Q: A tyrosine sits on a strand near the start of the target, Methanobrevibacter Gar1, a protein of the H/ACA RNA-protein complex. How does this antibody Fv meet it?

Target: MSMNYLGTVLHISNSGKLIARSNTTPPSGAFIYNNDKNKVGKIANVFGPTKKPFIAINLFKSVDKNSFLSADDLYVSLNSQKRKRRGQHGKKKKKKN

Starting binder: VH: QVQLQQSGAELVKPGASVKLSCKASGYNFTDYVLYWVKQRPGQGLEWIGEIIPSSGEANFNEKFKSKATLTVDKSSSTAYMQLSSLTSEDSAVYYCTRYRKSHYWGQGTLVTVSA VL: DIQMTQSPASLSVSVGETVTITCRASENIGQALAWYQQKQGKSPQLLVYAAELLADGVPSRFSGSGSGTQYSLKINSLQSEDFGSYYCQHYYSLPFTFGGGTKLEIK

Co-folded model of the target and the binder:
């Protein structure tokens, strides 16, 4: 599995998203993993400064949002770039049944 | 409090194998990845590999892939590293360490390979 | 594999001096960098993570900095307990390689 370091956890937002700080801009819709190699969610939004963005992550319902501590490490899957490029080219893929 | 208690020093012959242990306490063993580090006398640190206790999956530095085998026993909260086909180059202190913001290191296990 | 080039390999200094140790990564590691201190005969101990965050209990005379491929550890006003070896390590992608180390000795 190909993964790169994303950044560190800041907190859980009021809407229940995991907020992280990164030094790189990850691909939209990429899957996010904790250091235990467990898939925890998908990138919902990337905002803030281009060189040090904030990353909002939609956690899967099976993931306990209270298990995250400030400064916990997060990783991003490289394989999602191939899928994201096809989705970005064709249409907005946030809509699903 | 968190502790990683490693097994005692080993004196072994070339060509043999040795199995080192790292017993964890003070935390939920399956919540954290453990990794192993080699340090030869007077030398720096080398990352050997990691093990994910919840699944038993291991990932290795390619340099050590044929040398080391990593396992866990969840019921005893113990990680193991087996080193095979020992040579003098394997004489070193081996550390286990728990990753994630509060890094904890075992005390190290000295392995001496001597004819 | 990402290679970590650490310098200097050794440094002879006096108590009260300020030192800087550097690590260069062979590619951008996004501040996924840790610094460790190892005293003679002891296990390594974490000093800095995420390139610039001090681990719990580490004195403020230690500081980390850097981004991209260039990183530094600075020790202000060295104390007698600071002598030993220092290592950087990246954790951007597997394998998580170490720098070659810096031995800090009393002049």
């Amino acid at each position: 599995m190909s993964m790169n370091y994303l950044g560190t956890v800041l907190h859980i937002s009021n809407s229940g998203k995991l907020i992280a700080r990164s030094n790189t801009t990850p691909p939209s819709g990429a899957f996010i993993y904790n250091n235990d190699k467990n898939k925890v969610g998908k990138i919902a939004n990337v905002f803030g400064p281009t060189k040090k963005p904030f990353i909002a992550i939609n956690l899967f319902k099976s993931v306990d949002k209270n298990s995250f501590l400030s400064a916990d490490d997060l990783y991003v899957s490289l394989n999602s770039q191939k899928r994201k490029r096809r989705g970005q080219h064709g249409k907005k893929k946030k809509k699903k049944n | 409090q968190v502790q990683l208690q490693q097994s005692g020093a080993e004196l072994v012959k070339p060509g043999a194998s040795v199995k080192l242990s790292c017993k964890a306490s003070g935390y939920n063993f399956t919540d954290y990845v453990l990794y192993w580090v080699k340090q030869r006398p007077g030398q720096g640190l080398e990352w050997i590999g990691e093990i994910i206790p919840s699944s038993g999956e291991a990932n290795f530095n390619e340099k050590f892939k044929s040398k080391a085998t990593l396992t866990v026993d969840k019921s005893s909260s113990t990680a193991y590293m087996q080193l095979s086909s020992l040579t003098s180059e394997d004489s070193a202190v081996y550390y286990c360490t728990r990753y994630r913001k509060s890094h904890y290191w075992g005390q190290g296990t000295l392995v001496t390979v001597s004819a | 594999d990402i290679q970590m080039t650490q310098s200097p390999a050794s440094l002879s200094v006096s108590v009260g001096e300020t030192v800087t140790i550097t690590c260069r990564a062979s590619e951008n590691i996004g501040q996924a960098l840790a610094w460790y201190q190892q005293k003679q005969g002891k296990s390594p101990q974490l000093l800095v993570y995420a390139a610039e965050l001090l681990a719990d209990g580490v004195p403020s005379r230690f500081s980390g900095s850097g981004s991209g491929t260039q990183y530094s550890l600075k020790i202000n006003s060295l104390q007698s307990e600071d002598f030993g070896s220092y290592y950087c390590q990246h954790y951007y992608s597997l394998p998580f390689t170490f720098g070659g180390g810096t031995k800090l000795e009393i002049k």

A: That is target Y5, and light A32, Y91 and Y92 lie against it. The heavy chain faces the target's N35–K37 loop and D73. Numbering runs sequentially along each chain. Every structure and binding outcome here is computed, not measured.

Q: Judge the variant with heavy D31H and light A32F: does predicted binding drop?

A: Yes, it drops. No reliable pose emerges, so new contacts are unknown. Heavy D31 only grazes target D36, while light A32 rests on Y5, where a phenyl ring may not fit.

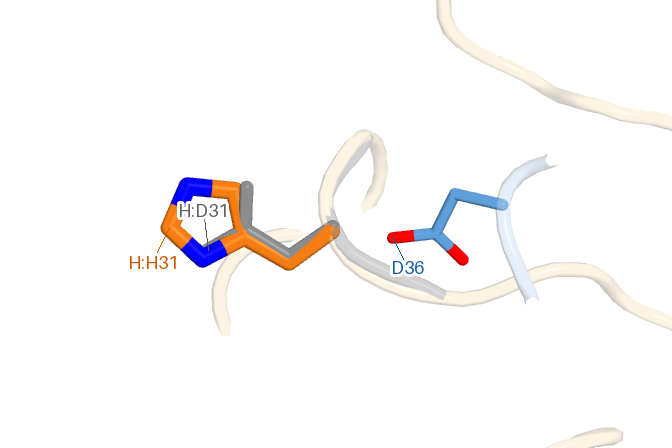
Heavy D31H near target D36, overlaid on the parent's pose, with the old side chain gray, the new orange and target residues blue. Here and below, any dashes link polar atoms that lie close in one sampled model; the discussion ignores those that don't recur across predictions.

Q: Do heavy D31H and Y99R improve predicted binding?

A: Yes, it goes up, and this becomes the parent. In CDR-H3, Y99 lies against target N35 and hydrogen-bonds to D73. R99 forms a salt bridge with D73 and hydrogen-bonds to N35 and Y75, plausibly suiting this acidic, polar patch. H31 still only grazes D36.

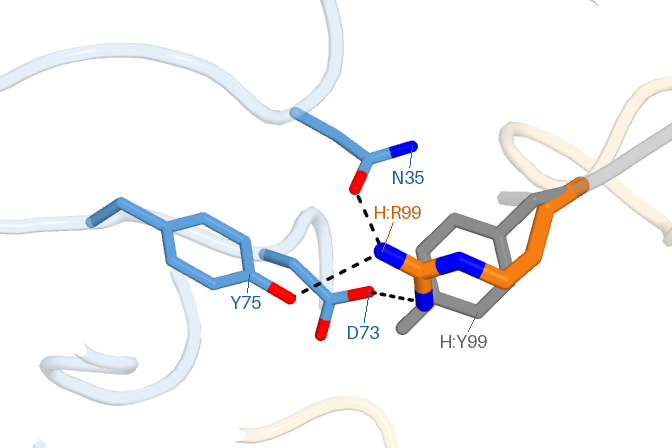
Heavy Y99R with target N35, D73 and Y75.

Q: What is the expected outcome of heavy Y32H and K101R?

A: Probably improved binding, and both carry forward. Y32 hardly reaches target D36, whereas H32 sits against it and hydrogen-bonds. Position 101 trades contact with L69 for contact with A71 and a hydrogen bond to the S70 backbone. Either edit could be responsible.

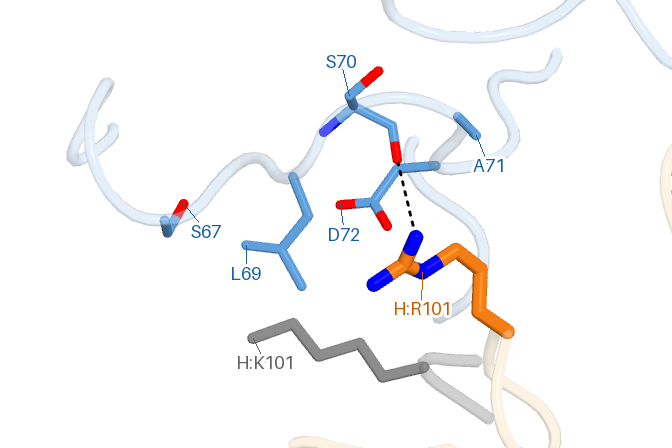
Heavy K101R with target S67 and L69–D72.

Q: Following light G30A and L94I, how does the variant compare with the parent?

A: It is predicted to bind worse. A30 keeps the backbone hydrogen bond to target N23, but I94 gives up a faint contact with K37. Heavy R99 loses its hydrogen bonds to N35 and Y75, so the cost may be indirect.

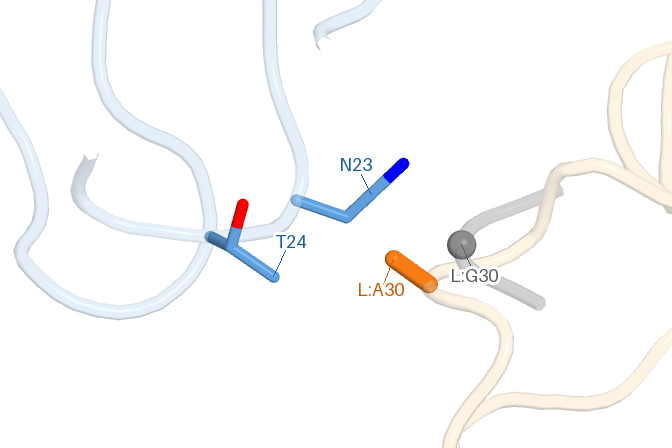
Light G30A with target N23 and T24.

Q: Do heavy R99L and R101H weaken predicted binding?

A: Yes, greatly. Leucine cannot replace R99's salt bridge to target D73 or its hydrogen bonds. H101 now hydrogen-bonds to D73 and the A71 backbone, but light G30 loses its bond to N23. Removing two positive charges beside an acidic patch may be the problem.

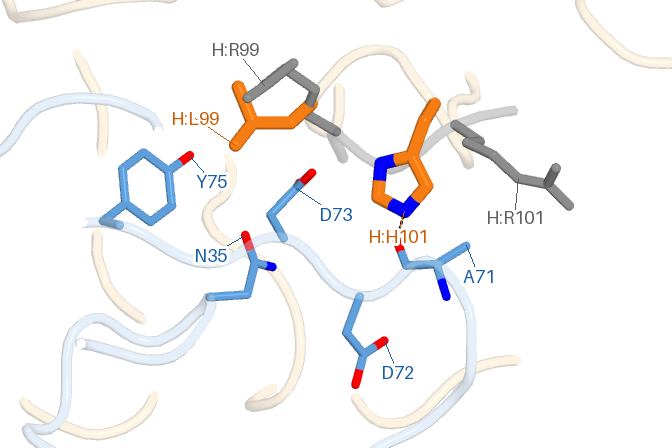
Heavy R99L and R101H with target N35, A71–D73 and Y75, the parent overlaid on the new pose.

Q: Do heavy V33A and light L53D make the modelled binder stickier?

A: No, less sticky. V33 lies against target D36 and hydrogen-bonds to it through the backbone; the smaller alanine only brushes that loop. Light 53 swaps a faint contact with A71 for one with K52. Despite gains elsewhere, light Y92 comes off Y5 and heavy R99 loses its hydrogen bond to N35.

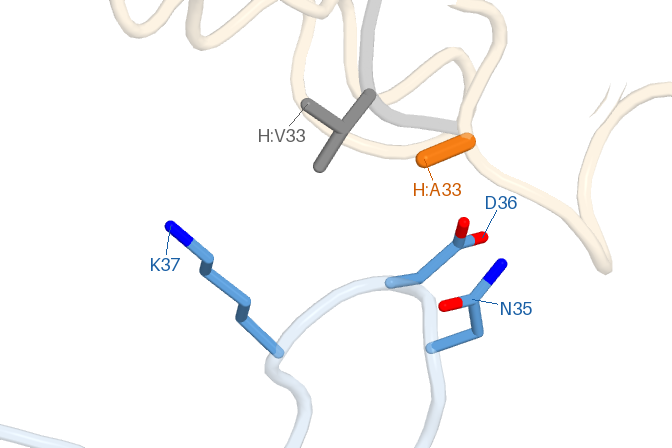
Heavy V33A with target N35, D36 and K37.

Q: Judge light A32L with L94W: does predicted binding drop?

A: Yes, steeply, and no dependable pose is found. Both edits add bulk, beside target Y5 and K37 respectively. This is the second enlargement of light 32 to unsettle the complex, suggesting little room there.

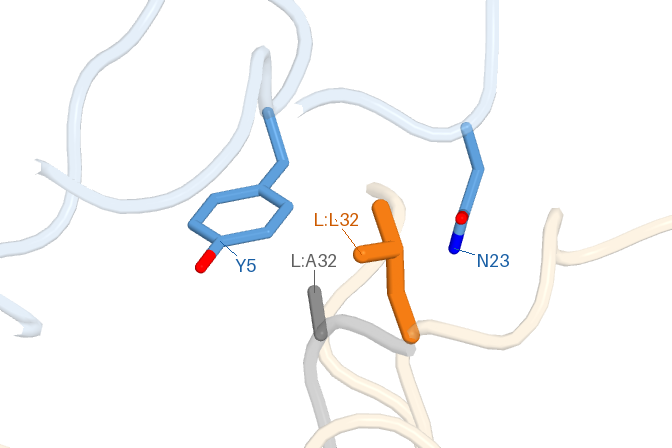
Light A32L with target Y5 and N23.

Q: Do heavy H32Q and Y35I improve predicted binding?

A: No, it gets worse. Glutamine loses the histidine's hydrogen bond and close fit to target D36. Neither residue at heavy 35 touches the target steadily, though the swap could alter support for the loops.

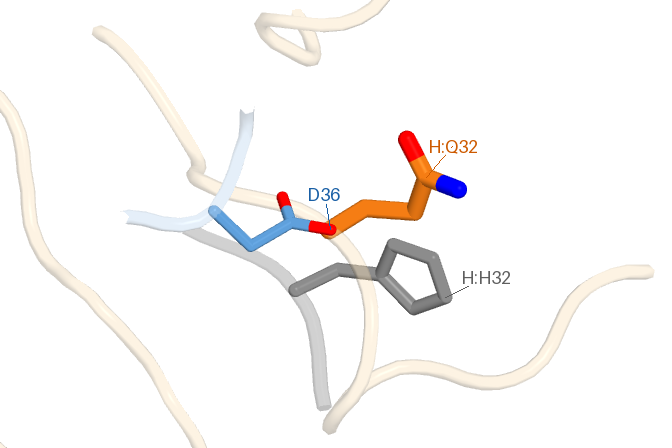
Heavy H32Q with target D36.

Q: What should we expect from heavy Y35V and R100Y?

A: Probably diminished binding. Y100 spreads over target N35, D72 and D73, hydrogen-bonding to D72 and the A71 backbone, but R100's salt bridge to D72 is gone. Charge may matter more than coverage here, although heavy 35, still out of contact, also shrinks again.

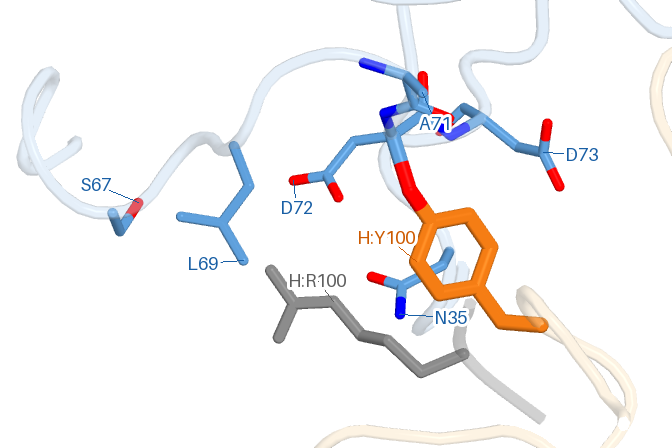
Heavy R100Y with target N35, S67, L69 and A71–D73.

Q: Following light Q31E and A32P, how does the variant compare?

A: It is expected to bind worse than the parent. E31 gains a salt bridge to target K52 but loses Q31's hydrogen bond to N23. P32 still lies on Y5, yet G30's backbone bond to N23 disappears. Proline may constrain CDR-L1 awkwardly.

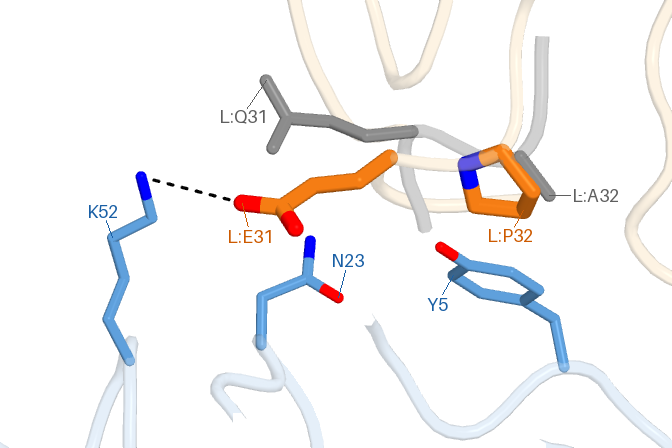
Light Q31E and A32P with target Y5, N23 and K52.

Q: Do light Q31G and A32G weaken predicted binding?

A: No, they strengthen it, giving a new parent. The contacts do not explain this: Q31's hydrogen bond to target N23 goes, both glycines only skim Y5, and heavy R99 loses its bond to N35. Perhaps a leaner, more flexible loop settles more easily.

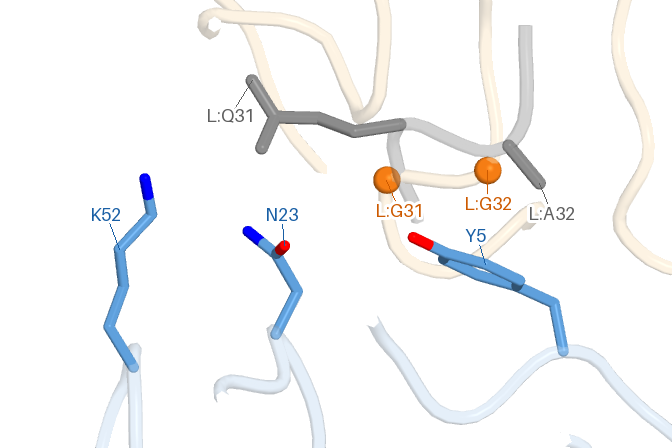
Light Q31G and A32G with target Y5, N23 and K52.

Q: Do heavy S102R and light S93N make the modelled binder stickier?

A: Yes, stickier, and both are kept. Heavy 102 has no lasting target contact before or after, and light 93 still just brushes M3 and N4. The benefit may be indirect: heavy R99 regains its bond to N35, and R100 adds a salt bridge to D36.

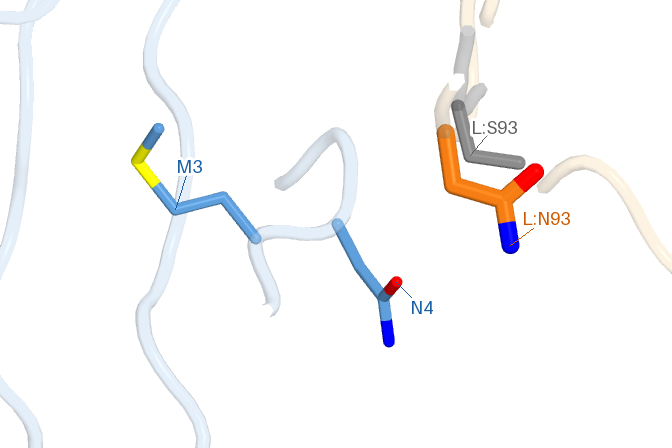
Light S93N with target M3 and N4.

Q: Judge heavy V33N with light A50Y: does predicted binding drop?

A: Yes, sharply. N33 keeps valine's contacts with target D36, and Y50 covers Y5, G7 and T8, where alanine makes little contact. No lost contact explains the fall; the ring may crowd the strand, or asparagine may suit valine's place poorly.

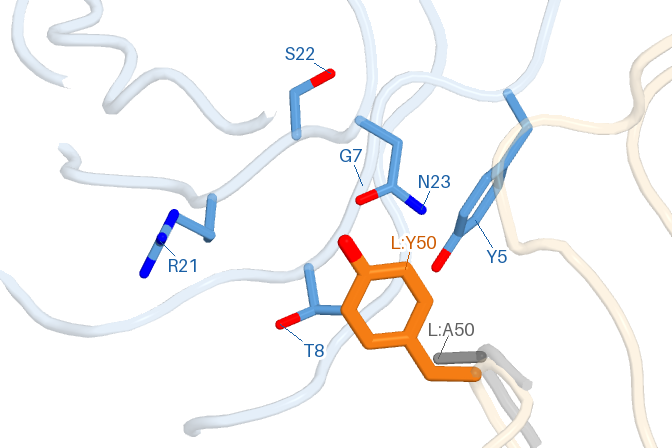
Light A50Y with target Y5, G7, T8 and R21–N23.

Q: Do heavy H31D and R99L improve predicted binding?

A: No, it stays about the same, and the parent stands. Position 31 grazes target D36 either way. L99 only rests on N35, but R100 leaves D36 and D72 to take over the bonds to D73 and Y75. R99 thus seems replaceable when a neighbouring arginine fills in; unlike the earlier R99L variant, this one also keeps R101.

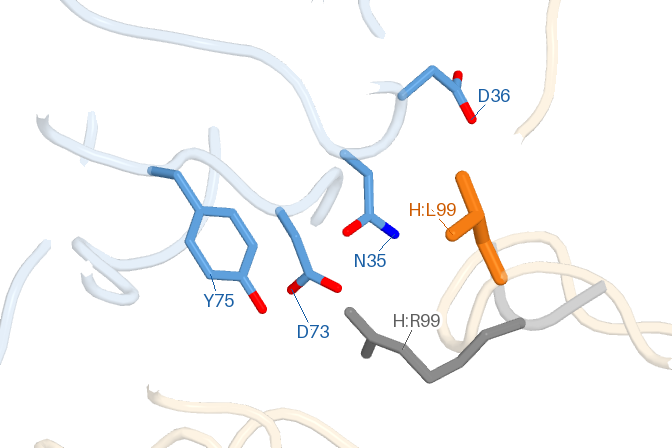
Heavy R99L with target N35, D36, D73 and Y75.

Q: What is the expected outcome of light I29F and Y92L?

A: Probably much weaker binding. L92 keeps the backbone pairing with target Y5 but loses the tyrosine's packing there and its hydrogen bond to N4, though N93 picks one up. F29 loses a faint Y5 contact, and heavy R100 lets go of D36. The missing tyrosine ring is a plausible cause, but it is not isolated.

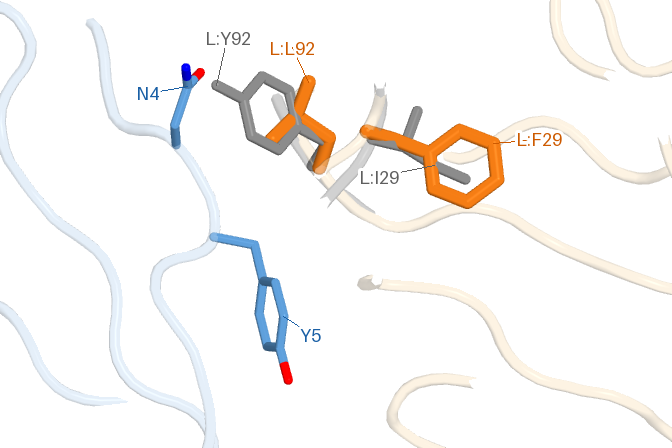
Light Y92L and I29F with target N4 and Y5.

Q: Following light G30L and G31Y, how does the variant compare?

A: It is predicted to bind worse than the parent. The larger side chains reach target T24 and N23, but G30's backbone bond to N23 is lost. Heavy H32 and R100 also release D36, suggesting that bulk here shifts the whole Fv.

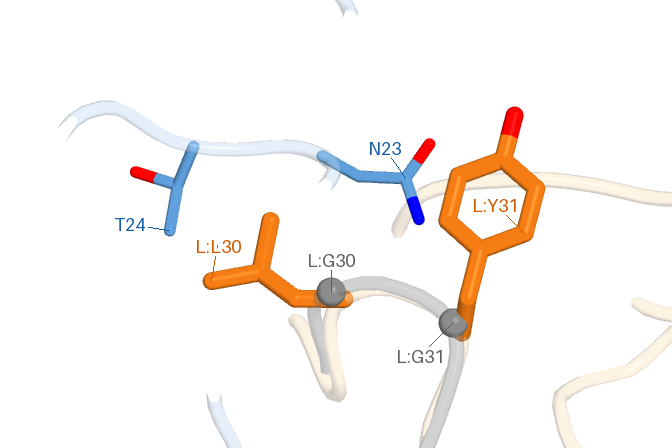
Light G30L and G31Y with target N23 and T24.

Q: Do heavy V33R and light I29F weaken predicted binding?

A: Yes, severely. R33 bonds to the target N35 backbone instead of holding D36. Heavy H32 loses D36 too, and the salt bridge to K37 passes from heavy E50 to E57. Arginine may be too long here, but F29, again out of contact, appears in both this and another large drop.

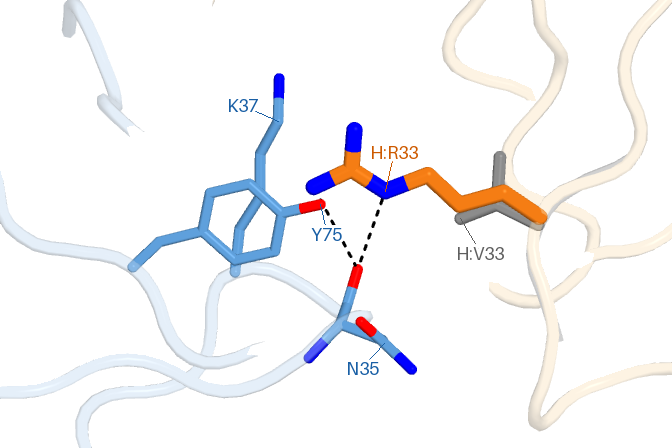
Heavy V33R with target N35, K37 and Y75, the parent overlaid on the new pose.

Q: Which design is best overall?

A: The one carrying heavy D31H, Y32H, Y99R, K101R and S102R with light Q31G, A32G and S93N. It is predicted to bind far better than the start, with a confidently modelled interface.

Final binder: VH: QVQLQQSGAELVKPGASVKLSCKASGYNFTHHVLYWVKQRPGQGLEWIGEIIPSSGEANFNEKFKSKATLTVDKSSSTAYMQLSSLTSEDSAVYYCTRRRRRHYWGQGTLVTVSA VL: DIQMTQSPASLSVSVGETVTITCRASENIGGGLAWYQQKQGKSPQLLVYAAELLADGVPSRFSGSGSGTQYSLKINSLQSEDFGSYYCQHYYNLPFTFGGGTKLEIK

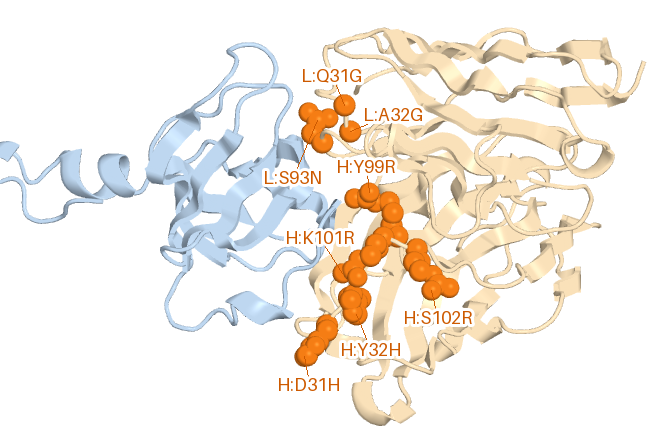
The final complex, target pale blue and binder pale orange, with side chains that differ from the start as orange spheres.

Q: What does this target want from a binder?

A: The predictions favor positive charge facing target D36, D72 and D73, supplied by arginines at heavy 99–101, with R99 replaceable if a neighbour covers D73. At D36 they favor a hydrogen-bonding histidine at heavy 32 and a compact valine at 33. Heavy E50 and I52 meet target K37, while light E52 pairs with K52 and light Y49 rests on A71.

Around target Y5, they favor tyrosines at light 91 and 92, whose backbones bond to Y75 and Y5, and glycines at light 30–32, with G30 bonding to N23.

They disfavor bulk in CDR-L1 or at light 50, stripping charge from CDR-H3, and shrinking heavy Y35. Because the edits come in pairs, these single-position preferences remain inferences.